# Redesigning a nanobody against ribosome-recycling factor

The starting design, a 122-residue nanobody, sat against two helical stretches of bacterial ribosome-recycling factor.

Target sequence: MNEREFLDDLSLKMLASVEHLSSELSSMRTNRAHAGLVSGLNIDYFGSSMKLSELGQISVSDGTMILIQLWDKSAVEMVSKEIESSDIGINPSIDGDTIRLVVPPLNEERRIELVKIVKKKSEDAKISIRNVRRNAMDEVKDLEKKGELSQDDSRRIQSDIQKNTDESIEEISQIAQNKENELMEV

Starting nanobody: QVQLQESGGGLVQAGGSLRLSCAVSGSNVTIYKAGWYRQAPGKQREFVASIRIGGLTNYRDSVKGRFTISRDNAKNTVYLQMNSLKPEDTAVYYCNALIGYPDGWSDGNYYWGQGTQVTVSS

Predicted complex (target, then binder):
């Protein structure tokens, strides 16, 4: 086995799971406005599916409002209607050539529901990390049993697998905790 | 063709600050992990700081509290803010990054920059 390629592949798989969780949580609605709520929305722009972030500048005002200034100012009403018909649950308004999205406050019952969803998505990500770890550990142990890895090399590689696992789990936990804190802010 | 370009090095007096930048070129690439390493003359290259795609950071003990790594995904750029610089921080600083592609995570590779000189005078 090529040890560097093996560990780089492992790291990439684990980092991809972290990216997936981060992306899912960034699109969740909170009391706080941020560009991640809308930047990845797919907009039908004259027959082409484009992300909202590709169509204009997205900024945040006063922590509760998302402002979208399109490069193509003639498309403001069309893009506003696309946003309105999306699943984000925020009705846009037009102020001149700027699209405004006011993020409505969440009630306590809804915040608690969203925290449960965050916890579920976090656990699913950790399960993915543990599956990657298990598969990698099984491969290393099999190679050791076959005599294709020394006992010392096998133990070193297993230690590196565990270190990558621990970092990925810690990172997932931090992402989830940050989102839960954001959701519980009044 | 992914390329990493460091900038922001220079000469600074002890106690001063510098901000290093590492710009990652290439369309449709993702920085899964990035880091800063340094090499003083006659010494081996050593780890300074790293940042993962989810924001988890790690630091060499001797720079904790003085250096801060950060990233701006919109600009595909990684930064190292270096405060309270000491003469022993003098080195060539290199960025490296694990770069992946949207449709081929198994093809991800580490890339290295060319390095930027940081000199801290006493």
């Amino acid at each position: 086995m090529n040890e560097r390629e093996f560990l780089d592949d492992l790291s990439l798989k684990m980092l991809a799971s972290v990216e997936h969780l981060s992306s899912e949580l960034s699109s969740m609605r909170t009391n706080r406005a941020h560009a991640g709520l809308v930047s990845g929305l797919n907009i039908d722009y004259f027959g082409s599916s484009m992300k909202l972030s590709e169509l204009g500048q997205i900024s945040v005002s006063d922590g509760t409002m998302i402002l979208i200034q399109l490069w193509d100012k003639s498309a403001v009403e069309m893009v506003s209607k696309e946003i309105e018909s999306s699943d984000i649950g925020i009705n846009p308004s037009i102020d001149g050539d700027t699209i405004r999205l006011v993020v409505p406050p969440l009630n306590e019952e809804r915040r608690i529901e969203l925290v449960k969803i965050v916890k579920k998505k976090s656990e699913d990500a950790k399960i993915s990390i543990r599956n990657v770890r298990r598969n990698a550990m099984d491969e290393v142990k099999d190679l050791e049993k076959k005599g294709e890895l020394s006992q010392d090399d096998s133990r070193r590689i297993q230690s590196d697998i565990q270190k990558n696992t621990d970092e990925s789990i810690e990172e997932i936990s931090q992402i989830a905790q940050n989102k839960e804190n954001e959701l519980m802010e009044v | 063709q992914v390329q990493l370009q460091e900038s922001g090095g220079g000469l600074v007096q002890a106690g001063g600050s510098l901000r290093l930048s590492c710009a990652v070129s290439g369309s449709n690439v993702t920085i899964y992990k990035a880091g800063w390493y340094r090499q003083a003359p006659g010494k081996q290259r050593e780890f300074v700081a790293s940042i993962r795609i989810g924001g988890l950071t790690n630091y060499r003990d001797s720079v904790k509290g003085r250096f801060t790594i950060s990233r701006d995904n919109a600009k595909n750029t990684v930064y190292l803010q270096m405060n309270s610089l000491k003469p022993e921080d003098t080195a060539v600083y290199y960025c490296n990054a694990l770069i992946g592609y949207p449709d081929g995570w198994s093809d991800g590779n580490y890339y290295w920059g060319q390095g930027t000189q940081v000199t801290v005078s006493s």

Numbering runs sequentially along each chain, not by an antibody scheme. All structures and binding outcomes here were computed rather than measured.

In CDR1, the nanobody's Tyr32 lay against target Leu12, Leu15 and Ala16 and hydrogen-bonded to Glu19. In CDR2, Arg52 formed salt bridges with target Glu167 and Glu171, Ile53 covered target Leu15, Val18 and Glu19, and the backbone of Gly54, Gly55 and Leu56 hydrogen-bonded to target Glu171. In CDR3, Leu98 and Trp105 met target Leu12, and Tyr110 met target Asp8. Each round mutated the current lead, initially this design, and was compared with it.

## Round 1: I53F/P102R/N109G

Ile53 rested on target Leu15, Val18 and Glu19, while Pro102 and Asn109 had no consistent contacts. The modelled interaction became much weaker. No reliable pose emerged, leaving the cause unresolved.

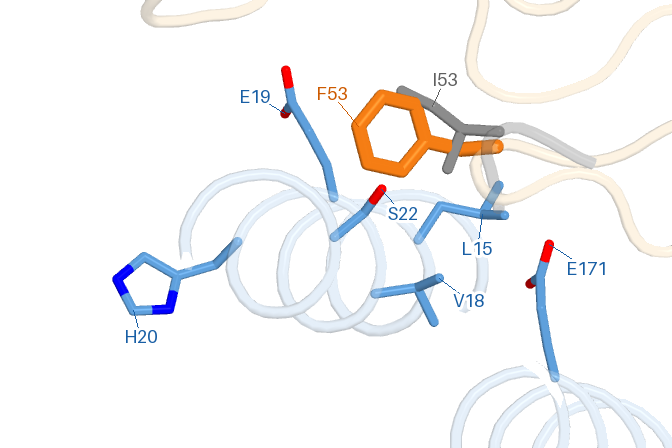
I53F overlaid on the earlier pose near target Leu15, Val18 and Glu19, with the old side chain gray, the new one orange and target residues blue. These views use one predicted model apiece and draw its polar contacts as dashes; the text follows the consensus of the predictions, so the two can differ.

## Round 2: I53F/L56I

The same phenylalanine was paired with a change at Leu56, which lay along target Glu167, Glu170 and Glu171. Again the modelled interaction weakened sharply, with no dependable pose. Both mutations preserved hydrophobicity, so altered shape may have mattered.

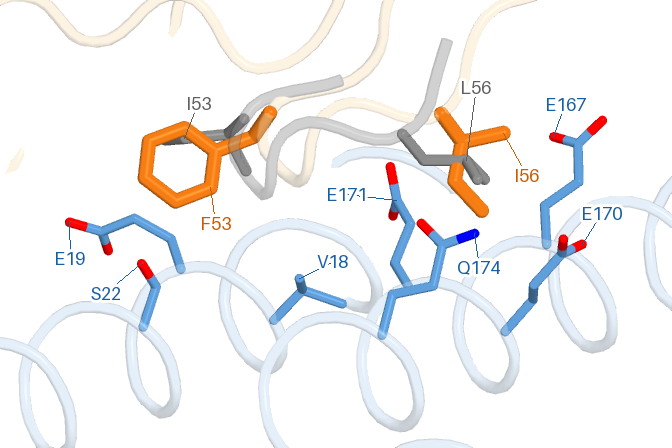
I53F/L56I near target Val18, Glu19, Glu170 and Glu171.

## Round 3: D103G/N109G

Neither Asp103 nor Asn109 in CDR3 touched the target consistently. With two glycines, the modelled interaction grew stronger, and this became the current lead. Gly109 only grazed target Asp8 and Gly103 made no lasting contact. Added loop flexibility, or one less negative charge near an acidic target, may have helped.

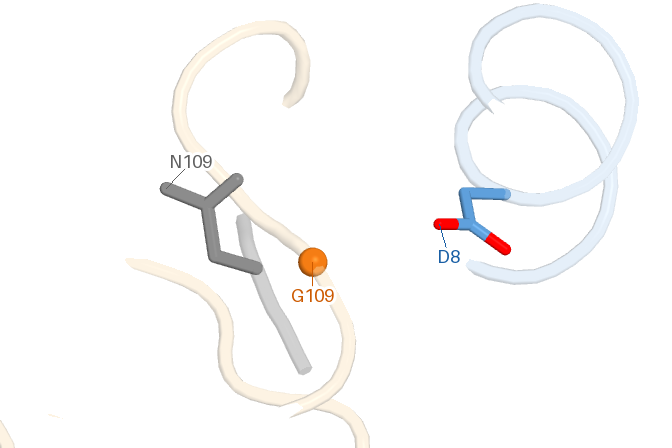
N109G beside target Asp8.

## Round 4: Y32L/L56I/L98A

Tyr32 and Leu98 shared target Leu12, while Leu56 bordered the target's glutamate cluster. A much weaker modelled interaction followed, and the lead was kept. Leu32 retained target Leu15 and Glu19, but Ala98 scarcely reached Leu12, and the backbone bonds from Gly55 and Ile56 to target Glu171 were absent. Shrinking two neighbours together plausibly left the hydrophobic patch underfilled.

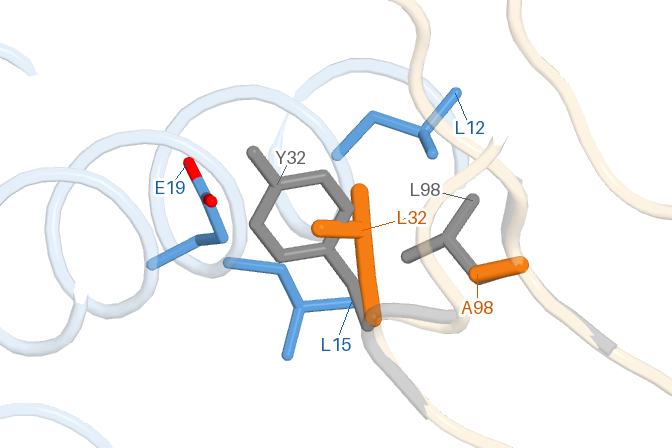
Y32L and L98A near target Leu12, Leu15 and Glu19, with the old binder overlaid on the new pose.

## Round 5: G100K/Y110A

Gly100 skimmed target Leu12, and Tyr110 leaned on target Asp8. This pair strengthened the modelled interaction and was carried forward. Lys100 and Ala110 made only glancing contacts, but Leu98 now reached target Asp8 and Ser11, while Trp105 lost a contact with target Lys13. Removing the ring may have let Leu98 settle closer, and lysine may have suited the acidic surroundings.

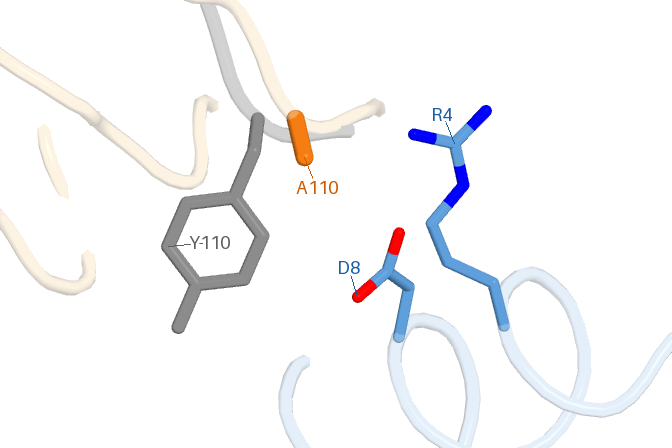
Y110A near target Arg4 and Asp8.

## Round 6: R52L/L98R/I99V

Arg52 bridged target Glu167 and Glu171, Leu98 covered target Asp8, Ser11 and Leu12, and Ile99 brushed that same leucine. The modelled interaction was far weaker, and the lead stood. No credible pose was found. Removing a charge from the acidic patch while adding one beside a leucine probably mismatched both sites.

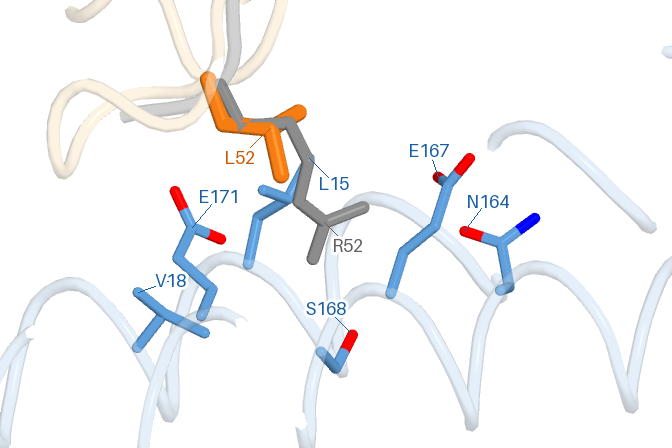
R52L overlaid on the earlier pose near target Leu15, Glu167 and Glu171.

## Round 7: K33L/L56P/L98I

Lys33 lightly touched target Leu15 and Glu167, Leu56 bonded through its backbone to target Glu171, and Leu98 sat on target Leu12. Together the mutations greatly weakened the modelled interaction. The pose was uncertain. Proline, which lacks a backbone NH to donate, was one plausible cause.

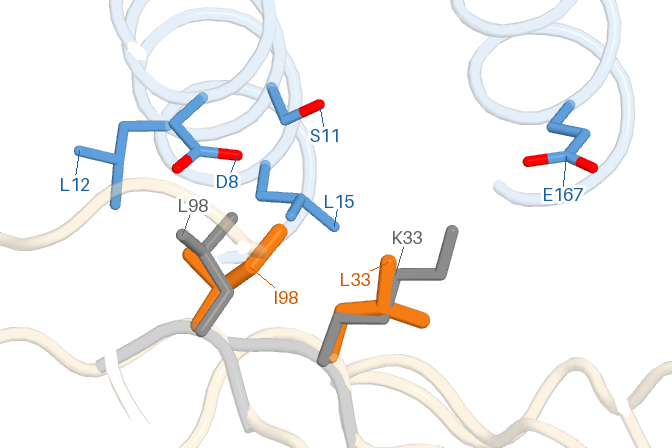
L98I and K33L overlaid on the earlier pose near target Leu12, Leu15 and Glu167.

## Round 8: D107N/G108L

Asp107 and Gly108 both lay at the fringe of target Leu12. The variant's modelled interaction was much weaker than the lead's. Leu108 and Trp105 gained contact with that leucine, but Tyr32 lost target Ala16, Ile53 lost target Leu15, and Leu98 lost target Asp8. New bulk in CDR3 may have shifted the established contacts.

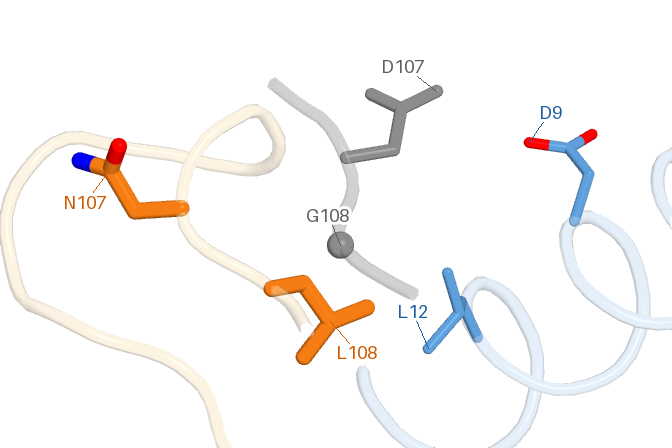
G108L and D107N near target Asp9 and Leu12.

## Round 9: Y32L/I53F/L56I

Tyr32 spanned the target from Leu12 to Glu19, Ile53 covered target Leu15, Val18 and Glu19, and Leu56 flanked the glutamate cluster. The modelled interaction became stronger, making this the current lead.

Leu32 gave up tyrosine's hydrogen bond but held target Leu12, Leu15 and Glu19. Phe53 left target Leu15 and extended to Ser22, while Ile56 preserved its predecessor's contacts. Lys33 settled on target Leu15, and Arg52 and Asn58 gained hydrogen bonds to target Asn164 and Lys163, respectively.

All three mutations had appeared in much weaker predictions. Perhaps the smaller Leu32 accommodated Phe53 while Leu98 kept the patch filled, although CDR3 had also changed since those rounds.

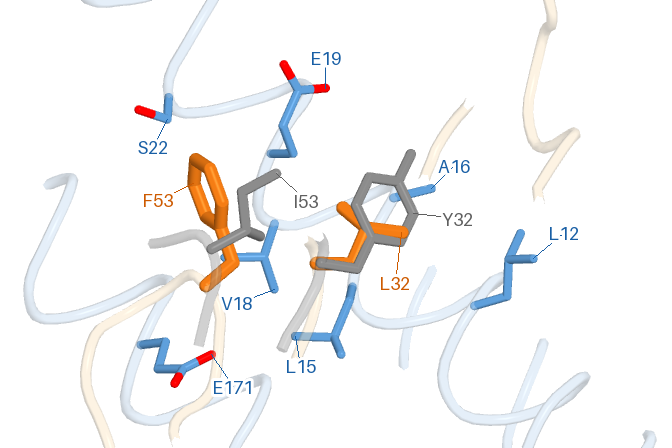
Y32L and I53F near target Leu12, Leu15, Val18, Glu19 and Ser22.

## Round 10: G54N/G108H

Gly54 made a backbone hydrogen bond to target Glu171, and Gly108 just reached target Leu12. Adding side chains left the modelled interaction far weaker, so the lead remained. No trustworthy pose resulted. Either loop may have needed glycine's small size or backbone freedom.

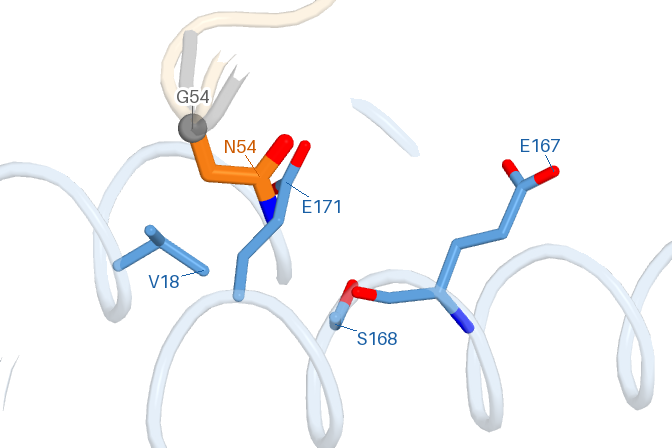
G54N overlaid on the earlier pose near target Val18 and Glu171.

## Round 11: T30H/F53K/N58D

Thr30 grazed target Glu19, Phe53 covered target Val18, Glu19 and Ser22, and Asn58 hydrogen-bonded to target Lys163 and Glu167. The modelled interaction weakened greatly. His30 made no consistent contact. Lys53 and Asp58 formed salt bridges with target Glu19 and Lys163, respectively, but the ring's packing was gone and Asp58 sat near the like-charged target Glu167. The new ion pairs apparently could not offset those costs.

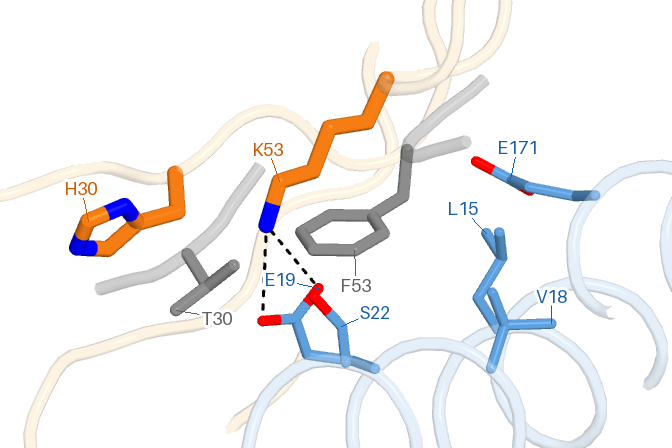
F53K and T30H near target Val18, Glu19 and Ser22.

## Round 12: R52G/A110Y

Besides its salt bridges, Arg52 hydrogen-bonded to target Asn164 and Ser168, whereas Ala110 hardly touched target Asp8. The result was a far weaker modelled interaction, without a convincing pose. Earlier leads had tolerated Tyr110, making loss of the arginine the likelier cause.

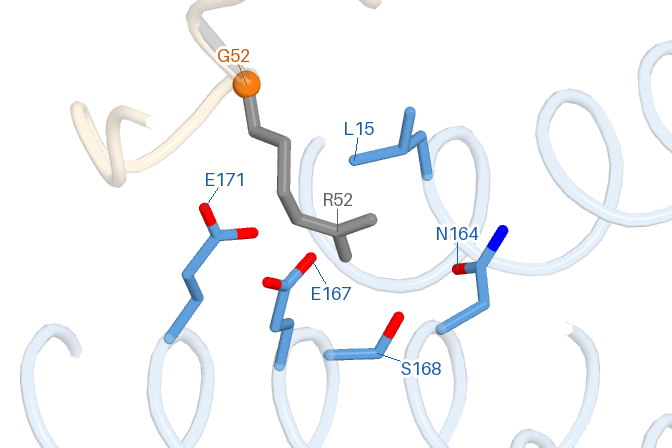
R52G overlaid on the earlier pose near target Asn164, Glu167, Ser168 and Glu171.

## Round 13: F53R/I56N

Phe53 lay over target Val18, Glu19 and Ser22, and Ile56 along target Glu167, Glu170 and Glu171. Polar replacements made the modelled interaction much weaker. With no reliable pose, one could only infer that nonpolar packing mattered even beside glutamates, whose side chains include hydrocarbon segments.

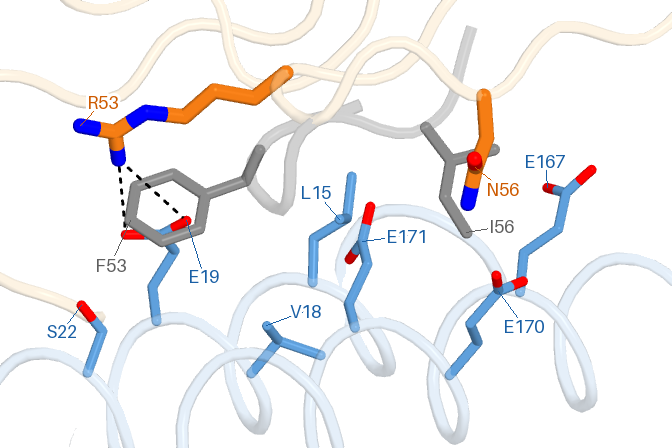
F53R/I56N near target Val18, Glu19, Glu167 and Glu171.

## Round 14: K33R/G55S

Lys33 rested on target Leu15, and Gly55 bonded through its backbone to target Glu171. Conservative as the mutations were, the modelled interaction weakened steeply. The pose was unresolved. Serine may have strained the CDR2 turn, or arginine may have crowded the interface.

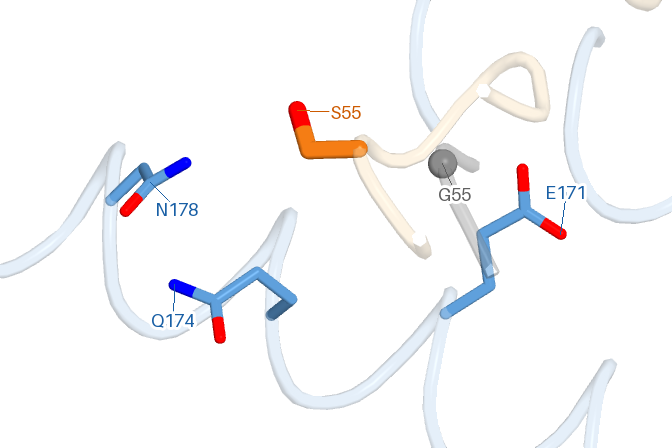
G55S near target Glu171, Gln174 and Asn178.

## Round 15: R52W/N58D/L98F

Arg52 and Asn58 made polar bonds around target Glu167, while Leu98 sat on target Ser11 and Leu12. The modelled interaction came out far weaker, and the lead was retained. Trp52 and Phe98 both packed broadly, but arginine's salt bridges and Gly55's bond to target Glu171 vanished. Asp58 again paired with target Lys163 while approaching Glu167. Extra surface seemed a poor substitute for matched charges.

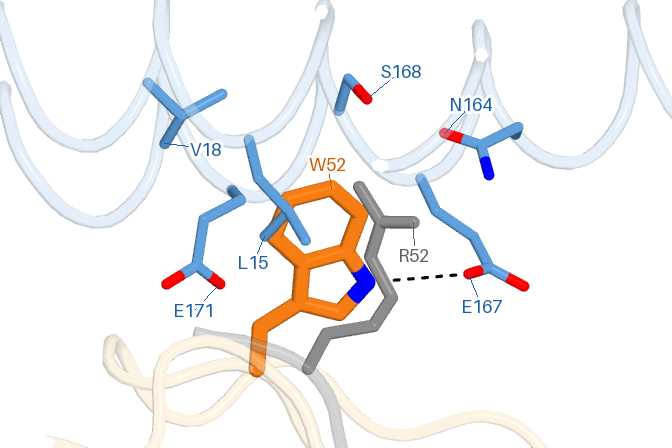
R52W near target Leu15, Val18, Glu167 and Glu171.

## Round 16: L98I/G109N

Leu98 contacted target Ser11 and Leu12, while Gly109 had no regular partner. Here the modelled interaction was weaker, though less drastically, and the lead stayed. Ile98 only brushed the target, Asn109 made no consistent contact, and Leu32 lost target Leu12. Isoleucine's branching near the backbone may have fitted less well, although restoring Asn109 also undid part of round 3.

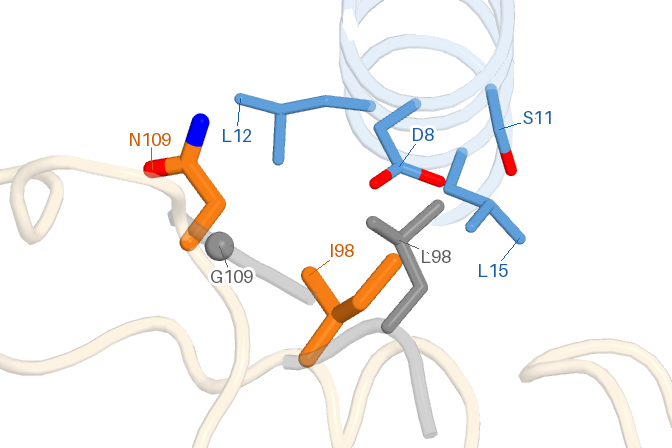
L98I and G109N near target Asp8, Ser11, Leu12 and Leu15.

## Round 17: I56A/L98F

Ile56 lined the target's glutamate cluster, and Leu98 met target Ser11 and Leu12. These mutations produced a much weaker modelled interaction. Ala56 lost target Glu170, Phe98 traded target Ser11 for Asp8, and both CDR2 glycines lost their bonds to target Glu171. Less support at position 56, or more bulk at 98, may have displaced the turn.

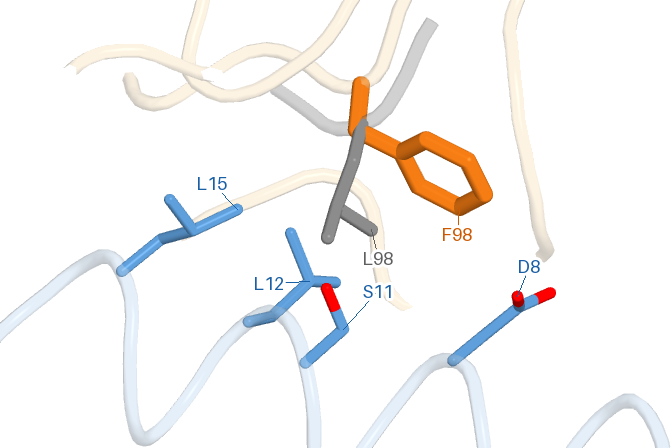
L98F near target Asp8, Ser11, Leu12 and Leu15.

## Round 18: R52Y/I56L

Arg52 and Ile56 both engaged target Glu167 and Glu171. The modelled interaction became far weaker, and no dependable pose was obtained. Since earlier leads had carried Leu56, suspicion fell mainly on tyrosine, which cannot supply arginine's positive charge.

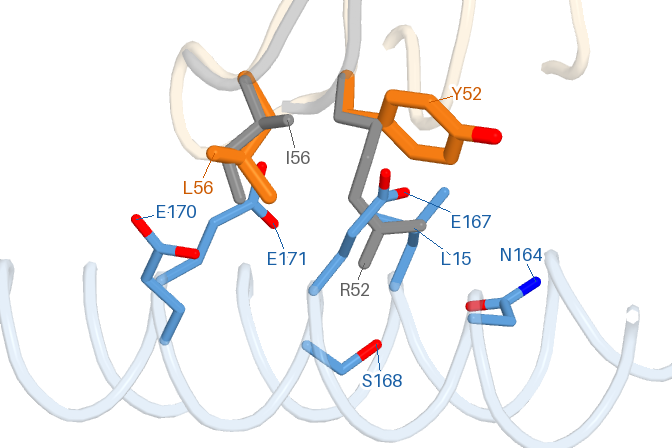
R52Y/I56L overlaid on the earlier pose near target Glu167, Glu170 and Glu171.

## The final design

The best design was the round 9 lead, carrying Y32L/I53F/L56I/G100K/D103G/N109G/Y110A. Its modelled interaction was far stronger than the starting design's, and its interface was confidently predicted. In this complex, Lys100 also formed a salt bridge with target Glu19.

Final nanobody: QVQLQESGGGLVQAGGSLRLSCAVSGSNVTILKAGWYRQAPGKQREFVASIRFGGITNYRDSVKGRFTISRDNAKNTVYLQMNSLKPEDTAVYYCNALIKYPGGWSDGGAYWGQGTQVTVSS

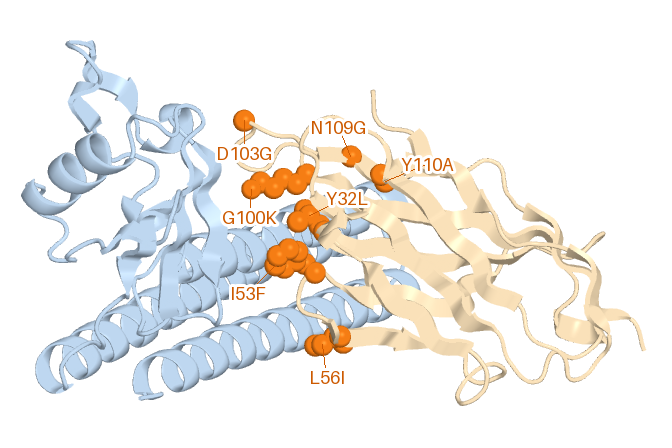
The final complex, with the target pale blue, the binder pale orange and side chains that differ from the start as orange spheres.

## What this target wants from a binder

At target Glu167 and Glu171, the predictions favored the binder's Arg52 for charge pairing, with Gly54, Gly55 and Ile56 presenting backbone hydrogen bonds to the latter glutamate. Neutral Asn58 suited its place between target Lys163 and Glu167.

On the other helix, they favored nonpolar cover: Leu32 and Leu98 around target Leu12, Lys33's hydrocarbon chain on target Leu15, and Phe53 across target Val18, Glu19 and Ser22. Leu32, Phe53 and Ile56 were favored as a set. In CDR3, the preferred combination was Lys100 with small residues at 103, 109 and 110.

The predictions disfavored variants that replaced Arg52 or Leu98, added side chains at 54, 55 or 108, put a charge at 53 or aspartate at 58, or placed proline, alanine or asparagine at 56. Every mutation was tested in combination, so these preferences remain inferences about individual positions.